Designing a Minibinder Against a Methanolinea Phosphoesterase

The target is a phosphoesterase from an unclassified Methanolinea.

Target sequence: MLLGIMGDSHDHLPNLDKAVHEMNECSVDLILHTGDFISPFTIPALAKCDSRVIGVFGNNDGDRAMLTGKCKESGTVEIQGNFVDFCEGGWRVALLHGHEQKILADLIESGLFDLVVHGHTHKKALFRTGETLVLNPGEICGYLTGDATVATVDMRTKDARFINL

Starting binder: MTKEELQEKFDKLSKEEFSKIAVKFMKKKLPHFKNLSDEELQKSLGEYYKDVKEYMVNKYPDSPELEEILNQ

Every structure here is predicted, and every verdict on binding is computed from those models rather than measured.

1. Problem: Binder Asp51 rests on target Phe41 and Pro44, and both it and binder Glu54 form salt bridges with target Lys70. What do D51N and E54L do together? Solution: Predicted affinity is far lower. Asn51 still hydrogen-bonds to Lys70, but Leu54 hardly reaches it. Losing both salt bridges is the likely cost.

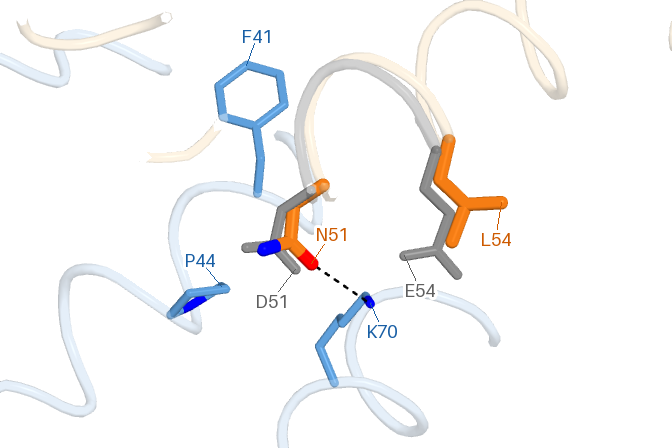
D51N and E54L beside target Phe41, Pro44 and Lys70, with old side chains gray, new ones orange and target residues blue. Only one of the repeated predictions is pictured each time, with dashes for its possible hydrogen bonds; the text counts only contacts that most of the models share.

2. Problem: Binder loop residue Phe33 touches target Asp11, His12 and Tyr143. What happens with F33Y? Solution: The swap is predicted to be tolerated, and the baseline stays. Tyr33 hydrogen-bonds to the Asp11 backbone but leaves His12 and Tyr143, perhaps an even trade.

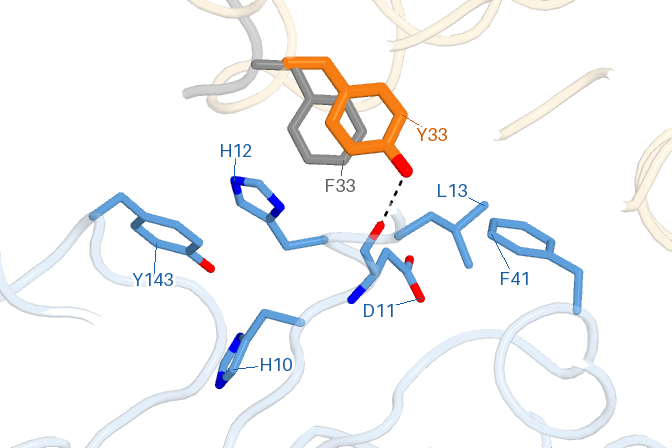
F33Y with target Asp11, His12 and Tyr143.

3. Problem: Asp51, on binder helix 3, meets target Phe41, Pro44 and Lys70. How does D51W fare? Solution: It is predicted to be very damaging. The binder cannot be placed reliably, so its new contacts are unknown. A bulky, neutral ring probably suits this spot poorly.

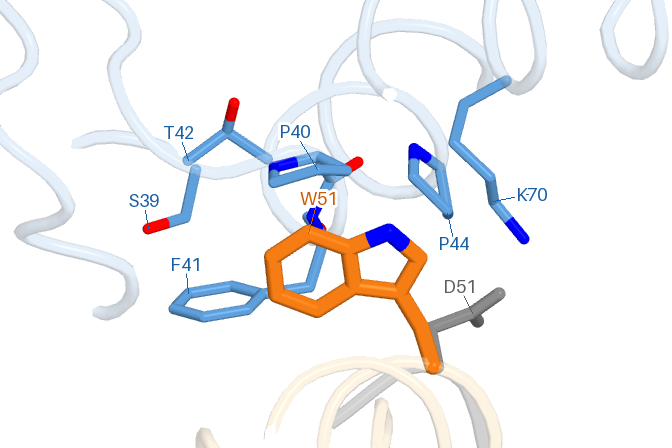
D51W laid onto the earlier design's pose, near target Phe41, Pro44 and Lys70.

4. Problem: Binder Ser44 lies against target Leu13 and Pro14. What does S44I do? Solution: The variant comes out behind in the prediction. Ile44 keeps both contacts and reaches target Asp17, where a greasy branch may be a poor neighbor for the charge.

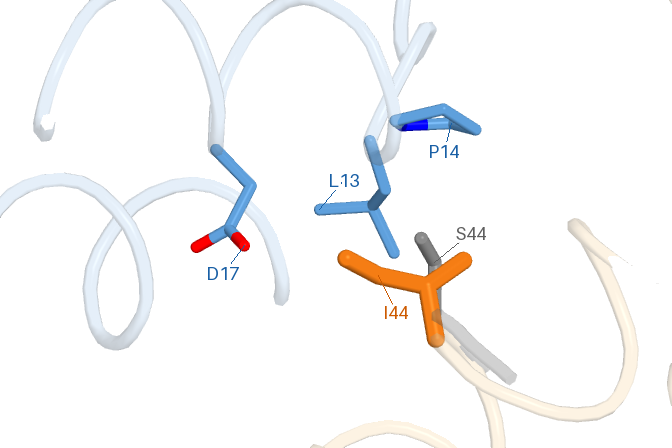
S44I with target Leu13, Pro14 and Asp17.

5. Problem: Binder Ser37 has no lasting target contact, while binder Ser44 touches target Leu13 and Pro14. What about S37P with S44L? Solution: The modelled interface deteriorates sharply. Leu44 keeps the same partners and Pro37 gains none, while binder Met26 loses target Phe41. Proline may reshape the loop, but either swap could be responsible.

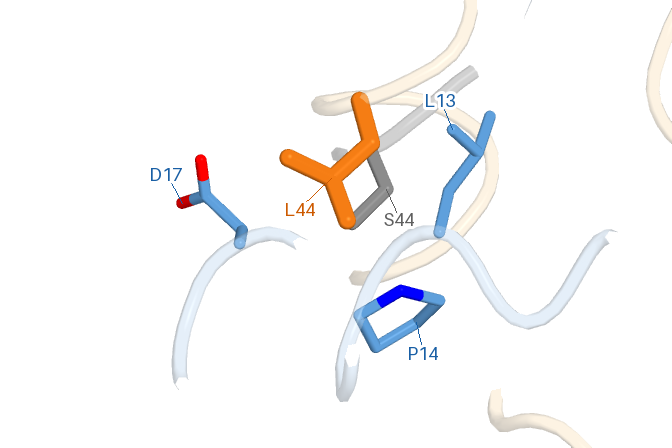
S44L with target Leu13, Pro14 and Asp17.

6. Problem: Binder loop residue Leu36 leans on target His12. What follows from L36Y? Solution: The modelled interface improves, and this becomes the baseline. Tyr36 keeps His12, adds target Tyr143 and hydrogen-bonds to the backbone of target His10. A ring tipped with a hydroxyl seems to anchor the loop, and binder His32 now bonds to target Asp11.

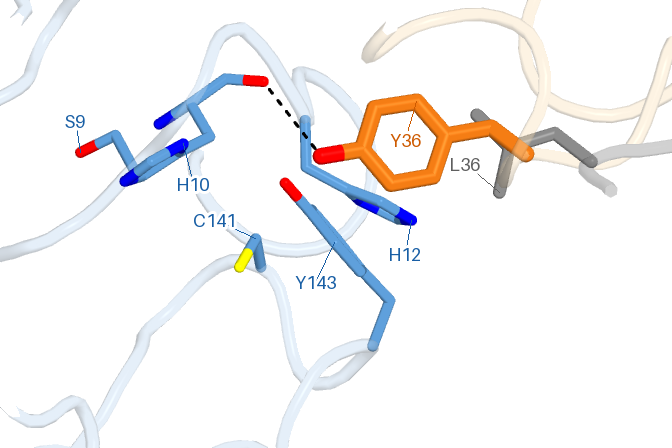
L36Y near target His10, His12 and Tyr143, with the old binder laid onto the new pose.

7. Problem: Binder Tyr36 holds target His10, His12 and Tyr143. Binder Tyr48 covers target Leu13, Pro44 and Ala45 and hydrogen-bonds to target Asp17 and Lys48. How do Y36Q and Y48V fare? Solution: Predicted affinity is lower. Gln36 touches only target Pro14, and Val48 only Pro44 and Ala45. The tyrosines' lost reach and hydrogen bonds probably matter, in unknown shares.

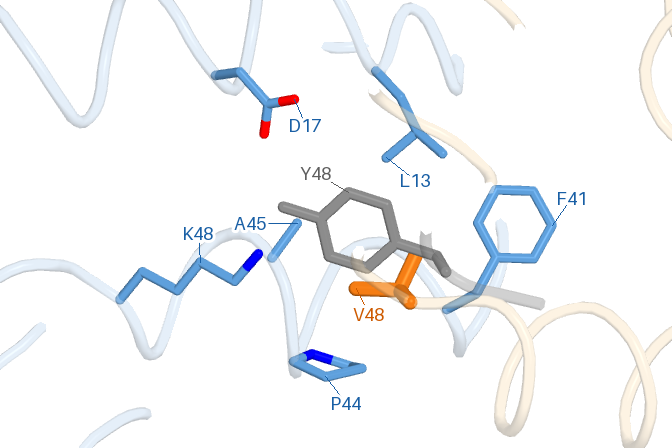
Y48V with target Asp17, Pro44, Ala45 and Lys48.

8. Problem: In this baseline, binder Leu41 makes no consistent target contact. What does L41W bring? Solution: It is predicted to destabilize the complex. Trp41 reaches target Asp11, His12 and Pro14, so the contacts alone do not explain the setback.

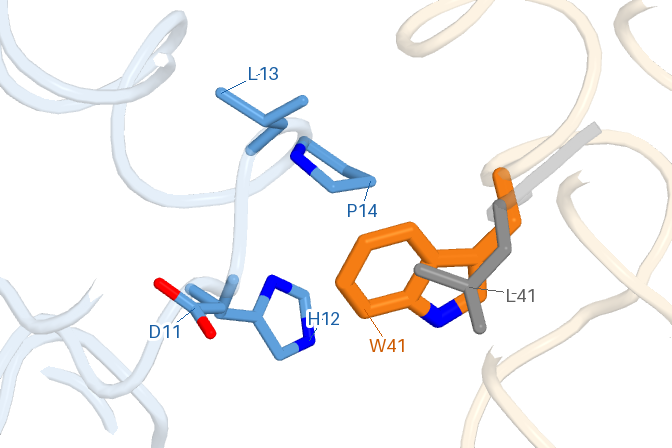
L41W with target Asp11, His12 and Pro14.

9. Problem: Binder His32 hydrogen-bonds to target Asp11, which binder Phe33 also touches. What happens with H32Q and F33V? Solution: The pair is predicted to be advantageous and joins the baseline. Gln32 keeps the bond and adds target His10 and Ile38, while Val33 only grazes the surface. The smaller neighbor may let glutamine settle in, though neither swap is tested alone.

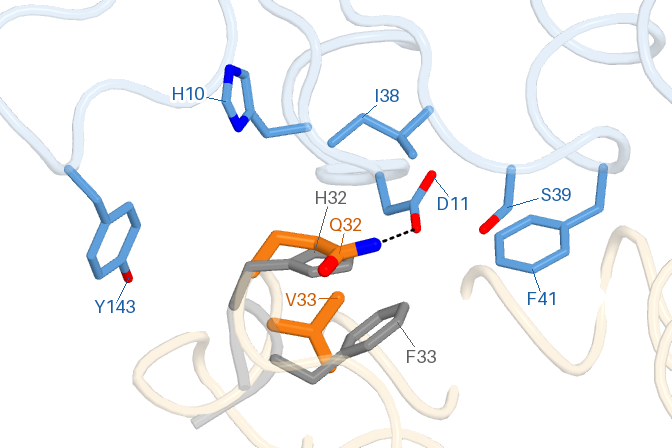
H32Q and F33V with target His10, Asp11 and Ile38.

10. Problem: Met26, on binder helix 2, touches target Phe41. Does M26F change anything? Solution: Predicted affinity is about the same, and the baseline keeps methionine. Phe26 meets the same ring, suggesting that either hydrophobic side chain serves.

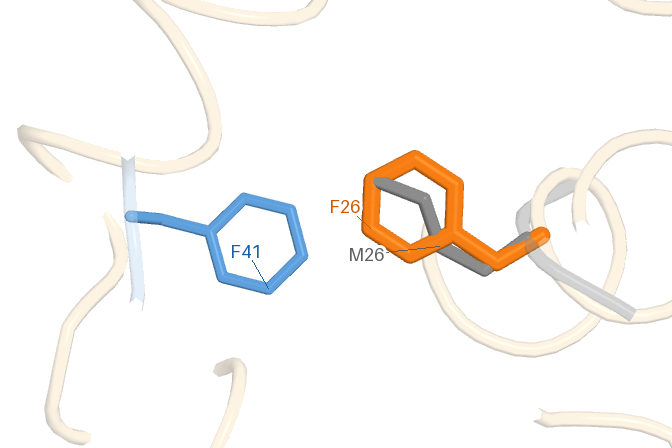
M26F with target Phe41.

11. Problem: Binder Tyr48 bonds to target Asp17 and Lys48, and binder Asp51 pairs with target Lys70. What do Y48A and D51E do? Solution: The variant comes out far behind in the prediction, with no dependable placement on the target. Removing the ring is a plausible cause, but the longer acid may contribute.

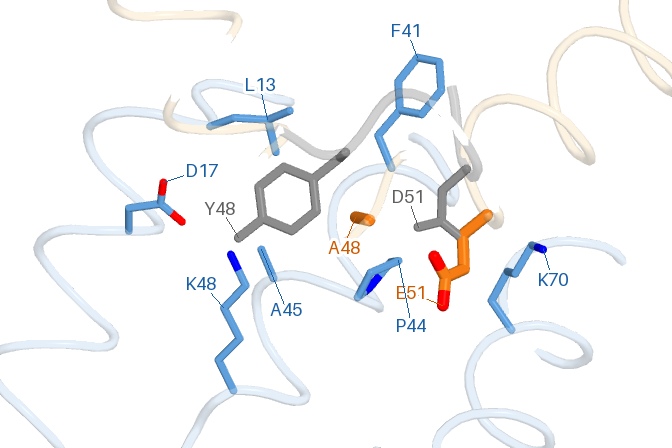
Y48A and D51E with target Asp17, Phe41, Lys48 and Lys70.

12. Problem: Binder Tyr55 lies across target Ser39, Pro40, Phe41 and Met66. How does Y55V fare? Solution: The modelled interface deteriorates greatly. Val55 keeps Pro40 and Phe41 and meets target Lys70, but loses Ser39 and Met66. Binder Tyr48 also loses its bond to target Lys48, so a ring at 55 may help seat the whole helix.

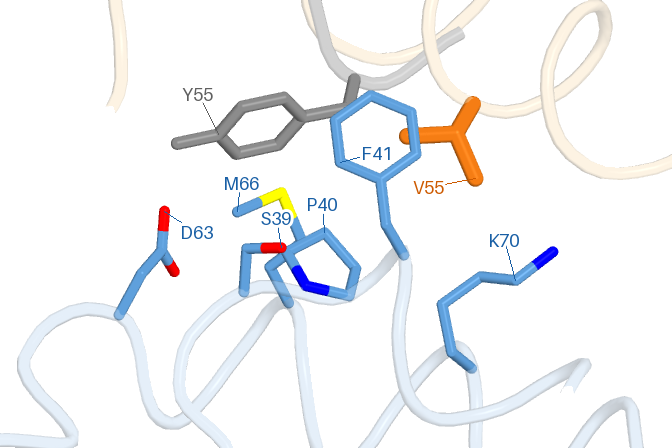
Y55V with target Ser39, Pro40, Phe41 and Met66.

13. Problem: Binder Glu47 pairs with target Lys48 but sits near the like charge of target Asp17. What does E47R do? Solution: The reversal is predicted to be tolerated, leaving the baseline unchanged. Arg47 pairs with Asp17 instead, apparently exchanging one salt bridge for a comparable one.

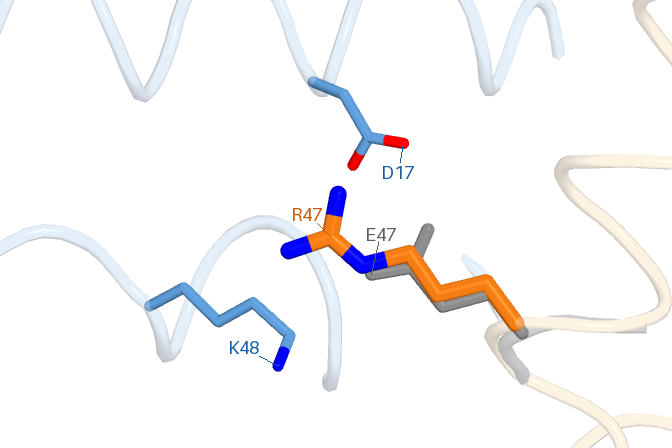
E47R with target Asp17 and Lys48.

14. Problem: Binder Val33 only brushes target His10 and Asp11. What comes of V33W? Solution: Predicted affinity is lower. Trp33 hydrogen-bonds to Asp11 and touches target Phe41, but binder Asp51 loses its salt bridge to target Lys70. The large ring may nudge helix 3 out of position.

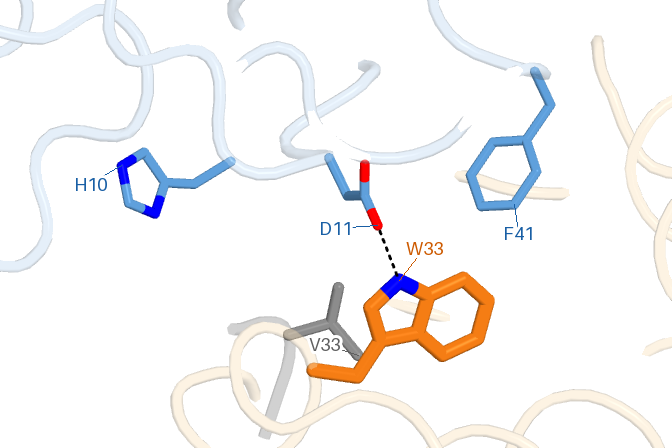
V33W with target His10, Asp11 and Phe41.

15. Problem: Binder Ser44 touches target Leu13 and Pro14, and binder Lys59 pairs with target Asp63. What about S44I with K59R? Solution: The pair is predicted to be severely damaging, and no trustworthy arrangement of the complex emerges. Ile44 is a suspect after variant 4, but arginine's share is unknown.

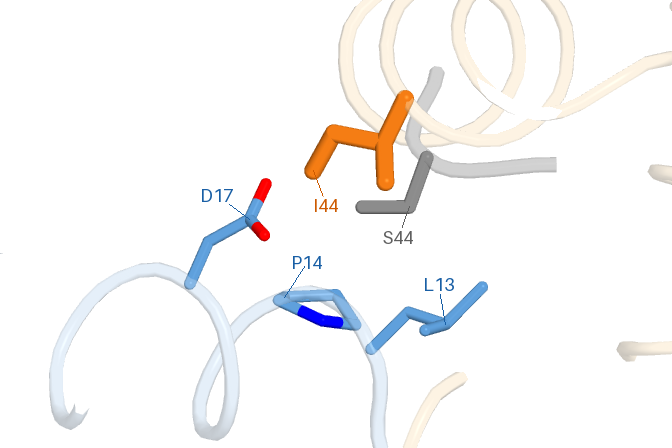
S44I with target Leu13, Pro14 and Asp17.

16. Problem: Binder Tyr36 engages target His10, His12 and Tyr143, while binder Glu47 pairs with target Lys48. How do Y36D and E47D fare? Solution: They are predicted to destabilize the complex strongly. Asp36 only hydrogen-bonds to His12, and Asp47 loses the salt bridge while staying near target Asp17. Lost ring packing and uncompensated repulsion may both contribute.

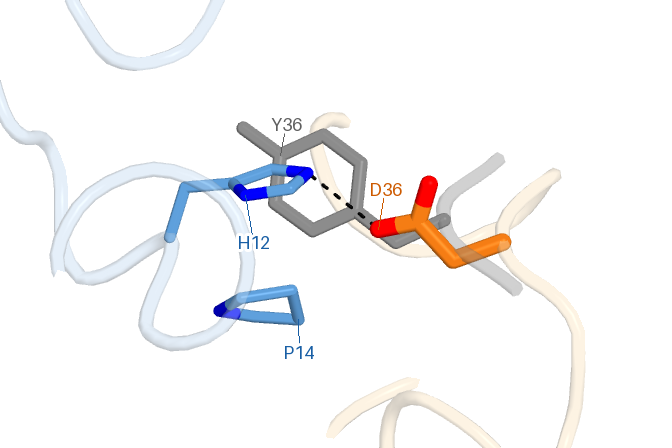
Y36D near target His12 and Pro14, with the old binder laid onto the new pose.

17. Problem: Binder Tyr48 spans target Leu13, Asp17, Pro44, Ala45 and Lys48. What does Y48R do? Solution: Predicted affinity is much lower. Arg48 forms a salt bridge with Asp17 but abandons Pro44 and Ala45 and brings positive charge close to Lys48. A neutral ring likely fits better between these opposite charges.

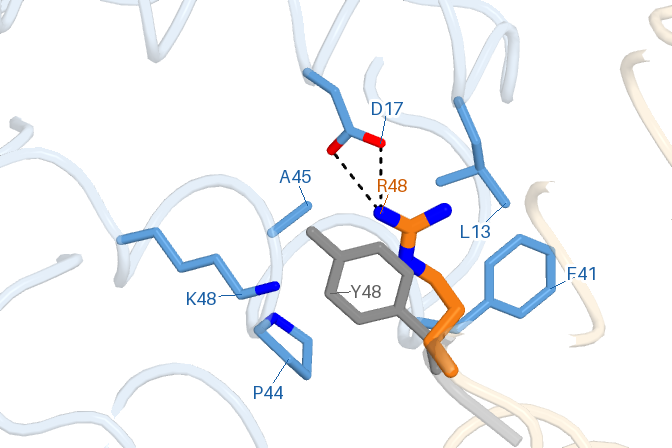
Y48R with target Leu13, Asp17, Pro44 and Lys48.

18. Problem: Binder Tyr36 contacts target His10, His12 and Tyr143, and binder Tyr55 covers target Ser39, Pro40, Phe41 and Met66. What happens with Y36E and Y55H? Solution: The variant comes out behind in the prediction. Glu36 hydrogen-bonds to His12 and His55 to Ser39, but each touches less of the target. The new polar bonds probably do not repay the lost packing.

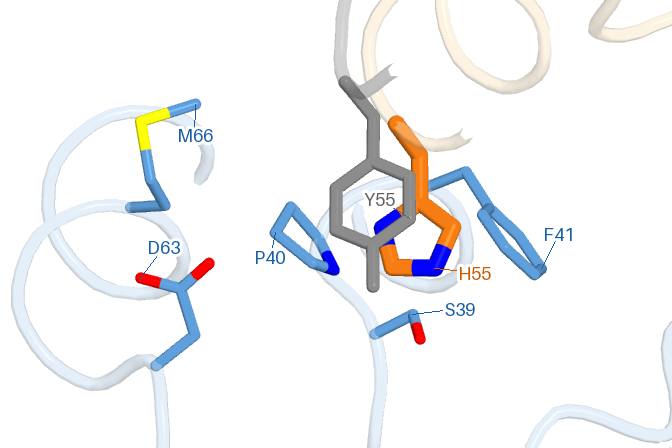
Y55H with target Ser39, Pro40, Phe41 and Met66.

19. Problem: Binder Ser44 sits on target Leu13 and Pro14, and binder Tyr55 on target Ser39, Pro40, Phe41 and Met66. What do S44K and Y55F do? Solution: Predicted affinity is higher, and both swaps are kept. Lys44 retains serine's contacts and adds a salt bridge to target Asp17, while Phe55 holds all of tyrosine's except Met66. The new charge pair is a plausible reason, though the swaps' effects cannot be separated.

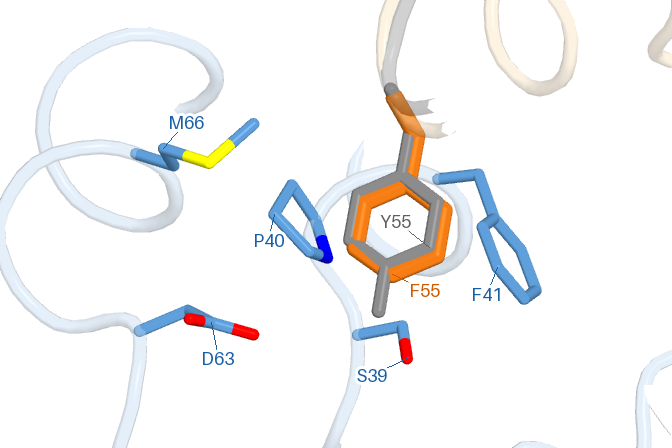
Y55F with target Ser39, Pro40, Phe41 and Met66.

Variant 19 is the best design overall. It carries H32Q, F33V, L36Y, S44K and Y55F, has a confidently modelled interface, and comes out far ahead of the start in the prediction.

Final binder: MTKEELQEKFDKLSKEEFSKIAVKFMKKKLPQVKNYSDEELQKKLGEYYKDVKEFMVNKYPDSPELEEILNQ

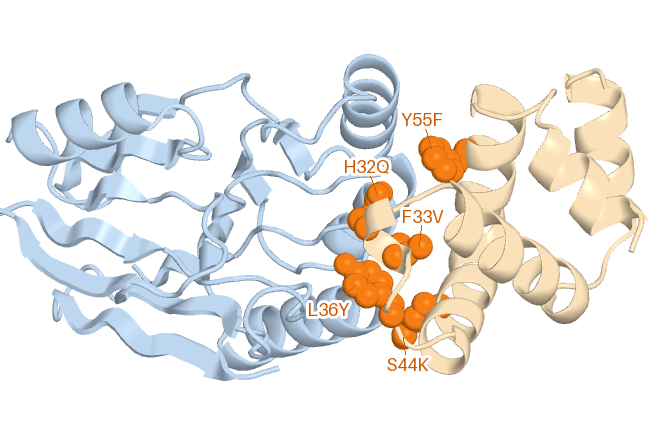
The whole final complex, with the target pale blue, the binder pale orange and side chains that differ from the start as orange spheres.

So what does this target want? The predictions favor rings at binder positions 48 and 55 on helix 3: tyrosine between target Asp17 and Lys48, and phenylalanine or tyrosine over target Ser39, Pro40 and Phe41. Around them, they favor complementary charges, with binder Lys44 facing target Asp17, binder Asp51 and Glu54 facing target Lys70, and binder Lys59 facing target Asp63. In the binder's loop, they favor Tyr36 against target His10, His12 and Tyr143, and the Gln32 and Val33 pair beside target Asp11. Binder positions 26 and 47 allow some latitude.

The models disfavor replacing the rings at binder positions 36, 48 and 55 with small or charged side chains, putting a branched hydrophobic residue at 44, or placing tryptophan at 33, 41 or 51. On this surface, extra contact alone does not bring higher predicted affinity.